A site that mixes nonpolar side chains with exposed backbone and charged groups sets a binder two tasks: to cover greasy surface, and to satisfy the polar atoms buried along with it. The BFN domain-containing protein from Chlamydiota presented such a site, formed from strands and helices, to a nanobody. All structures and outcomes below were computational predictions, untested by experiment.

Target sequence: MQSELIQLNFDKIMQTRSYTVVILGTAEKRFAVYTDPQIGKTLQMFLTEAERLRPLTHDLIDKIFNGLDISVKQVVINDVQDTIYFARLFLEQNIGEMKHILEIDARPSDCLTLALMNNAPVYCTKEVLEKTIAVEE

Starting nanobody: QVQLVESGGGLVQAGGSLRLSCAASGYTFSLKSMGWYRQAPGKERELVAGIETFSGSTYYADSVKGRFTISRDNAKNTVYLQMNSLKPEDTAVYYCAATRILSKEPAYWGQGTQVTVSS

Predicted starting complex, target first:
Amino acid sequence: MQSELIQLNFDKIMQTRSYTVVILGTAEKRFAVYTDPQIGKTLQMFLTEAERLRPLTHDLIDKIFNGLDISVKQVVINDVQDTIYFARLFLEQNIGEMKHILEIDARPSDCLTLALMNNAPVYCTKEVLEKTIAVEE
Amino acid sequence: QVQLVESGGGLVQAGGSLRLSCAASGYTFSLKSMGWYRQAPGKERELVAGIETFSGSTYYADSVKGRFTISRDNAKNTVYLQMNSLKPEDTAVYYCAATRILSKEPAYWGQGTQVTVSS
Repeated sequence: MQSELIQLNFDKIMQTRSYTVVILGTAEKRFAVYTDPQIGKTLQMFLTEAERLRPLTHDLIDKIFNGLDISVKQVVINDVQDTIYFARLFLEQNIGEMKHILEIDARPSDCLTLALMNNAPVYCTKEVLEKTIAVEE
Repeated sequence: QVQLVESGGGLVQAGGSLRLSCAASGYTFSLKSMGWYRQAPGKERELVAGIETFSGSTYYADSVKGRFTISRDNAKNTVYLQMNSLKPEDTAVYYCAATRILSKEPAYWGQGTQVTVSS
């Protein structure tokens, strides 16, 4: 199994009443990740860094991370099965001189949101990129 | 959270060429485009050229079309501006700029590099 990581960029987000489509990729190949509209709206708010009237769930998570000295290190989209993408959220917690690394299986949309909030890089594996269906401009 | 570092400016004779470089570092995940603006003394900063991250579409101010070429090295997150057939009117401070997804205006700016074209 090859574990080469390919760094992704965010291309665009498109919202409909039924779905949100997030386009990610490299200059050479882009692919779509589908998520529900509510999560899409949350992602869009973080993409624009809009001032929010009320803290959202991801704001709460970020405050808990900060309170426990947890940083978001990276996101890896590491699998796709039957059009469903899987992501791993990589966290680091400092407890004294010890660093504790945690990898959490999570939805791509939540991982992307936390990555944006924390300026964390987003990757996919080479295998995932090869399995995706390329999106035309 | 994005730092832009320009290089390549300087003094050049009219008709000459310069190549500007702009390296982006930091959090580039949500950048839509990068480009160059310039500001001459007493004038407003104006768009010179830009390039979109994914499409590779380029755009140019009318005053530089045919003389300037913007390009991008995606592996290095670096954008280049090849400036040919330079005129004294091109004298300005050139700023690298980057624009976020869903934004109309640049969010990040370099410190600028002076380009001076003597006749």

Numbering runs sequentially along each chain, without an antibody scheme. Each design was made from the best so far, termed the incumbent.

## Design 1

S30Y/F54E/L102Y left the nanobody a much weaker predicted binder. In the starting design, Phe54 of CDR2 lay against target Asn9, Phe10, Asp11, Gly25, Thr26 and Arg30. Leu102 of CDR3 met target Gln44, Leu47 and Thr48, while Ser30 of CDR1 only grazed the surface. The variant could not be placed reliably. A carboxylate near target Asp11 was a plausible liability, although the three mutations were not separated.

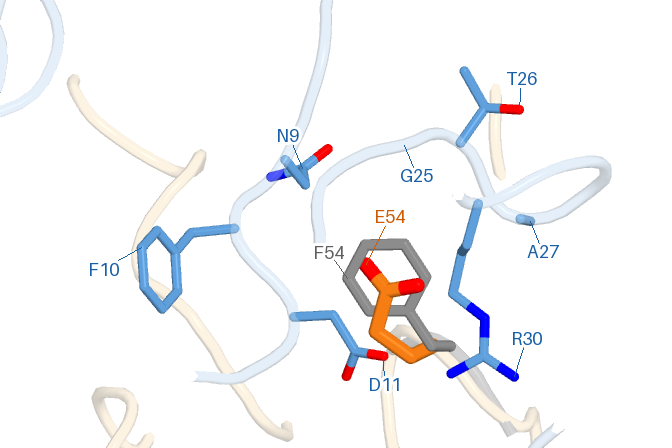
F54E overlaid on the earlier pose near target Asp11 and Arg30, with the old side chain gray, the new one orange and target residues blue. Each close-up shows one of several predicted models, with close polar atoms joined by dashes; the text follows the consensus of the predictions, so the two can differ.

## Design 2

Compared with the incumbent, the binder carrying F54N/R100S/I101W showed a loss of predicted affinity. No dependable pose emerged. Besides removing the Phe54 ring, the mutations altered two CDR3 residues: Arg100, which had formed a salt bridge with target Glu49, and Ile101, which had touched target Phe10 and Asp11. Any of these could have contributed.

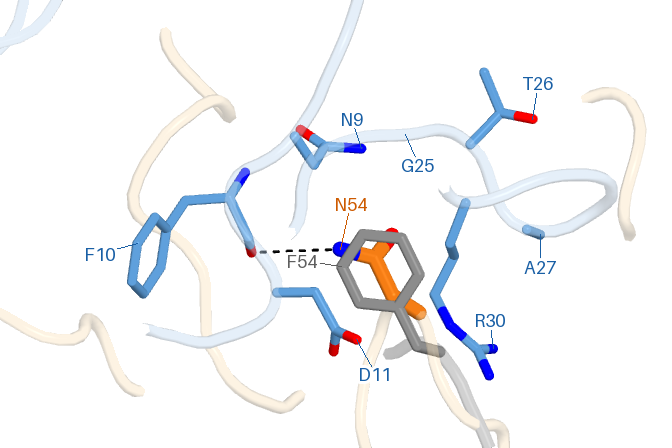
F54N beside target Asn9, Phe10 and Asp11.

## Design 3

Y27W/F54L amounted to a predicted setback. Tyr27 of CDR1 had hydrogen-bonded to the backbone of target Ala115 and Ala120. Tryptophan lacks its hydroxyl, and branched leucine may have fitted poorly in place of Phe54, but the complex was too uncertain to support either explanation.

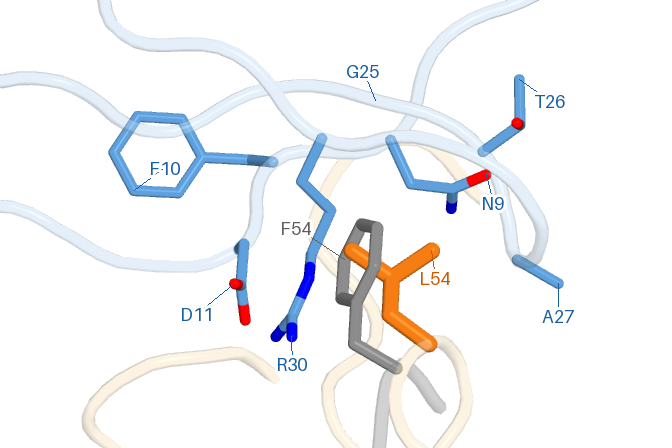
F54L beside target Asp11, Gly25 and Thr26.

## Design 4

With T99V, predicted affinity was compromised. Thr99 of CDR3 had no persistent target contact and the variant had no reliable pose, so contacts did not explain the loss. Exchanging a hydroxyl for a methyl may have disturbed the loop itself.

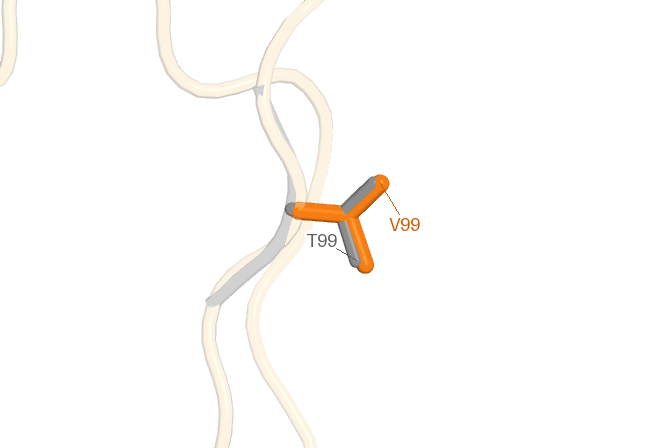
T99V overlaid on the earlier pose, with no target residue near enough to draw.

## Design 5

F54M made the nanobody a stronger predicted binder and gave a new incumbent. Met54 retained target Asp11, Gly25, Thr26 and Arg30 but relinquished Asn9 and Phe10. A flexible nonpolar chain may have settled more comfortably here, although the contacts alone did not account for the gain.

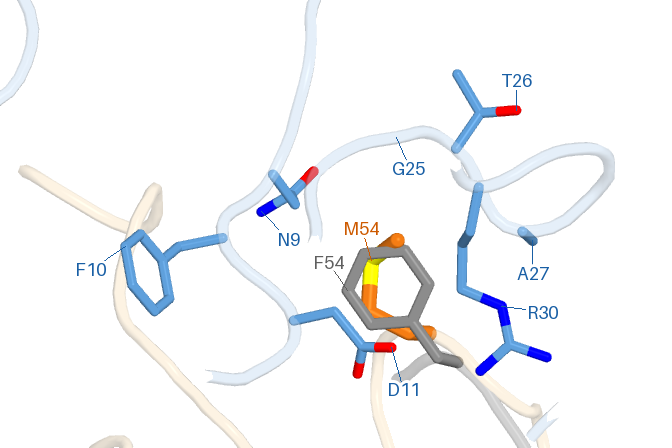
F54M beside target Asp11, Gly25, Thr26 and Arg30.

## Design 6

Relative to the incumbent, T28V/M54A/Y108H showed a large loss of computed affinity, and its binding mode was unresolved. Thr28 of CDR1 had bonded to target Asn9 through its backbone, which valine could also do, and Tyr108 of CDR3 had no lasting contact. Truncation of Met54 was therefore the likeliest cause, though unproven.

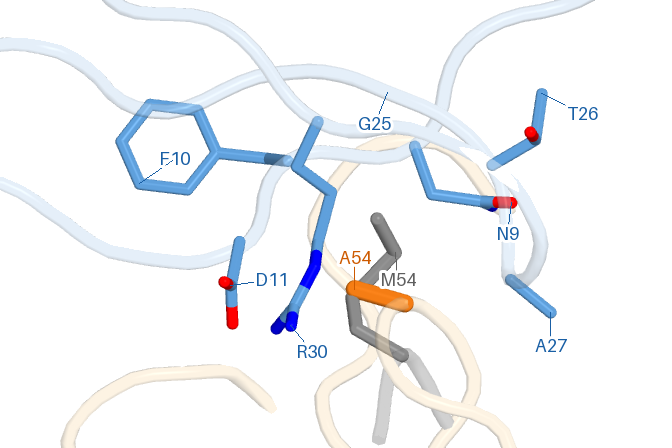
M54A beside target Gly25, Thr26 and Arg30.

## Design 7

Y27H/S30V/L102F was a predicted improvement, and all three mutations were carried forward. His27 kept the hydrogen bond to the backbone of target Ala120, lost that to Ala115, and rested on Leu116 and Asn119. Phe102 exchanged target Ile13 and Gln44 for Phe10, while Val30 stayed peripheral. Elsewhere, binder Thr28 and the Met54 backbone gained hydrogen bonds to target Gln7 and Arg30, respectively, and binder Thr53 reached target Asn9. No single mutation could be credited.

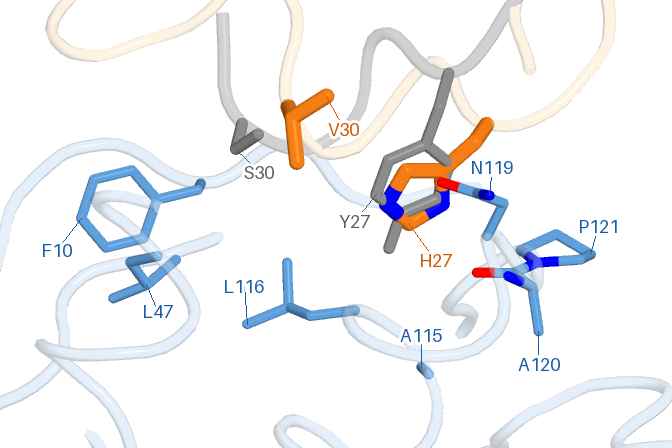
Y27H/S30V near target Leu116, Asn119 and Ala120.

## Design 8

With M54F/I101V, modelled affinity improved, and the pair was retained. Phe54 recovered target Phe10 and Gly25 but lost the backbone hydrogen bond to Arg30. The smaller Val101 kept target Phe10 and released Leu47. New hydrogen bonds joined the binder's Leu31 backbone to target Asn9, and binder Arg100 to the backbone of target Phe46. Since methionine had earlier outperformed phenylalanine, the gain may have reflected Val101 or the altered surroundings.

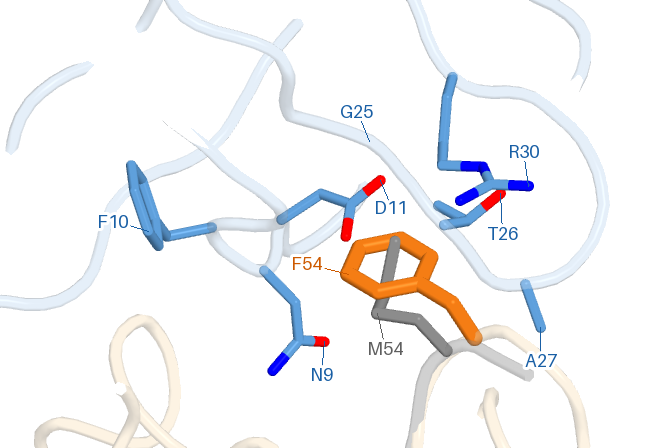
M54F beside target Phe10, Gly25 and Arg30.

## Design 9

F29V/F54G left a far weaker predicted binder, with no trustworthy pose. Phe29 of CDR1 had nestled among target Leu8, Phe10, Leu24, Leu112, Leu116 and Val122, while pairing its backbone with that of Phe10. Valine would probably underfill this hydrophobic pocket, and glycine simultaneously removed all side-chain packing at binder position 54.

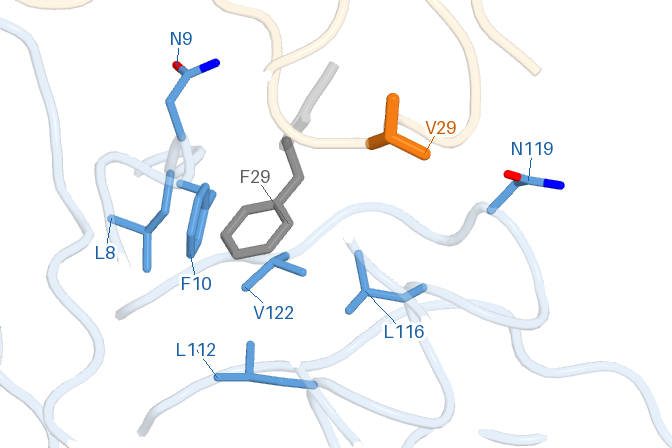
F29V overlaid on the earlier pose among target Leu8, Phe10, Leu116 and Val122.

## Design 10

Against the incumbent, the binder carrying F54D showed a large drop in predicted affinity and could not be positioned with confidence. This single mutation replaced a broadly packed ring with a short carboxylate. Lost packing, the cost of burying charge and repulsion from target Asp11 presumably outweighed any attraction to target Arg30.

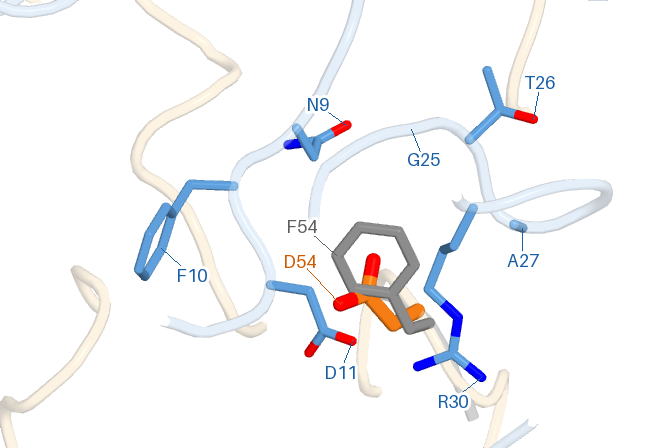
F54D overlaid on the earlier pose near target Asp11 and Arg30.

## Design 11

The reversion H27Y was a computed setback. Tyr27 added packing against target Ala120 and Pro121 but lacked histidine's hydrogen bond to the Ala120 backbone. Bonds from binder Leu31 to target Asn9 and from framework Asn77 to target Gln7 also disappeared, suggesting that the larger ring shifted the neighbouring interface.

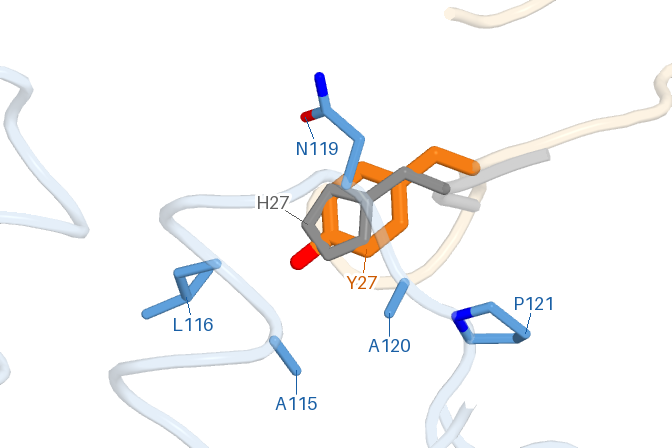
H27Y beside target Asn119, Ala120 and Pro121.

## Design 12

With T28I/F102Y, predicted affinity improved, and this design became the incumbent. Ile28 traded a hydrogen bond to target Gln7 for packing and preserved its backbone bond to Asn9, while the binder's Gly26 backbone took up bonding to Gln7. Tyr102 kept target Phe10, Leu47 and Thr48 and added a hydrogen bond to Gln44, plausibly through its hydroxyl. Binder His27 gained packing on target Ala120, whereas Arg100 lost its bond to target Phe46. Either mutation could have driven the gain.

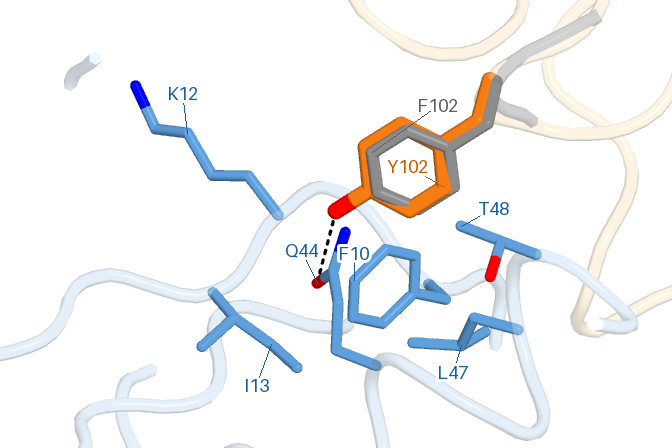
F102Y beside target Phe10, Gln44, Leu47 and Thr48.

## Design 13

V101L left the nanobody a much weaker binder in the prediction. Leu101 still touched target Phe10, as valine had, but neighbouring Tyr102 lost its packing against target Phe10 and Gln44. The longer, differently branched side chain apparently displaced its neighbour.

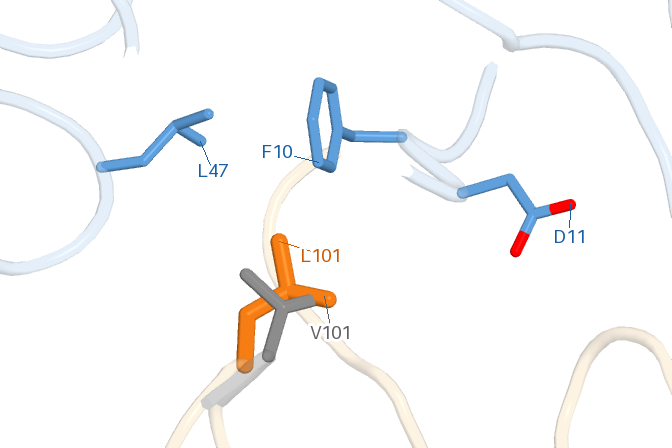
V101L near target Phe10, Asp11 and Leu47.

## Design 14

Compared with the incumbent, I28T/F54G showed a large loss of expected affinity and yielded no credible complex. Ile28 had leaned on target Gln7, but threonine had served there in earlier incumbents. Removal of the Phe54 ring from its patch around target Gly25 was thus the more probable cause.

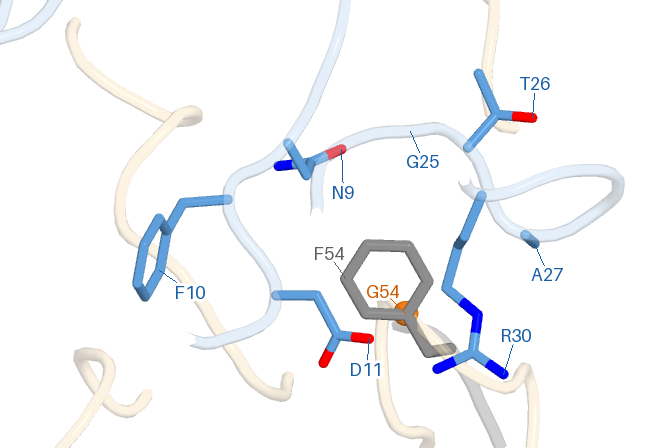
F54G beside target Asp11, Gly25 and Thr26.

## Design 15

L31P/Y102D was a major predicted setback, with the pose left uncertain. Leu31 of CDR1 had only brushed target Asn9, but proline could have distorted the loop. Aspartate removed the Tyr102 ring that had covered target Phe10, Leu47 and Thr48. The two effects could not be disentangled.

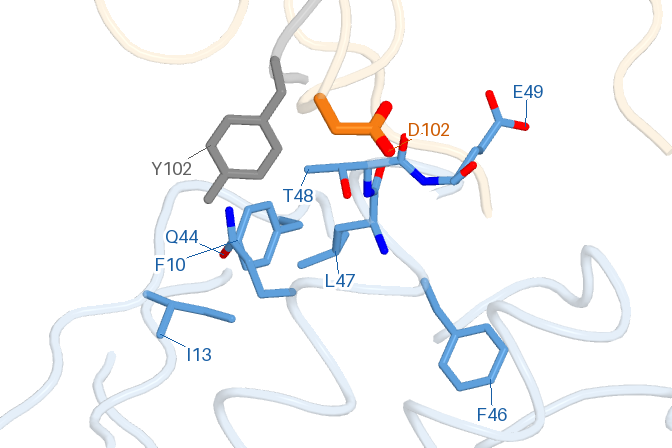
Y102D overlaid on the earlier pose near target Gln44, Leu47 and Glu49.

## What the predictions favored

Design 12 was the best overall, with predicted binding far better than at the start. Its net mutations were Y27H/T28I/S30V/I101V/L102Y.

Final sequence: QVQLVESGGGLVQAGGSLRLSCAASGHIFVLKSMGWYRQAPGKERELVAGIETFSGSTYYADSVKGRFTISRDNAKNTVYLQMNSLKPEDTAVYYCAATRVYSKEPAYWGQGTQVTVSS

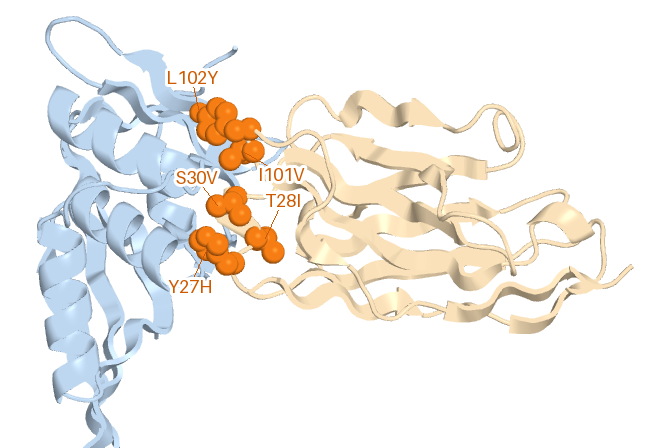
The final complex, with the target pale blue, the binder pale orange and side chains differing from the start as orange spheres.

The predictions favored a CDR1 that hydrogen-bonded through its backbone to target Gln7, Asn9 and Phe10, with Phe29 filling the hydrophobic pocket and His27 reaching the backbone of target Ala120. Binder position 54 suited phenylalanine or methionine. In CDR3, the preferred combination was Arg100 paired with target Glu49, a compact Val101, and Tyr102 offering both a ring and a hydrogen bond to target Gln44.

Aspartate at 54, leucine at 101, valine at 99 and a return to tyrosine at 27 were each disfavored alone. Other small or polar residues at 54, a smaller residue at 29, proline at 31 and aspartate at 102 also appeared best avoided, although that evidence came only from combined mutations.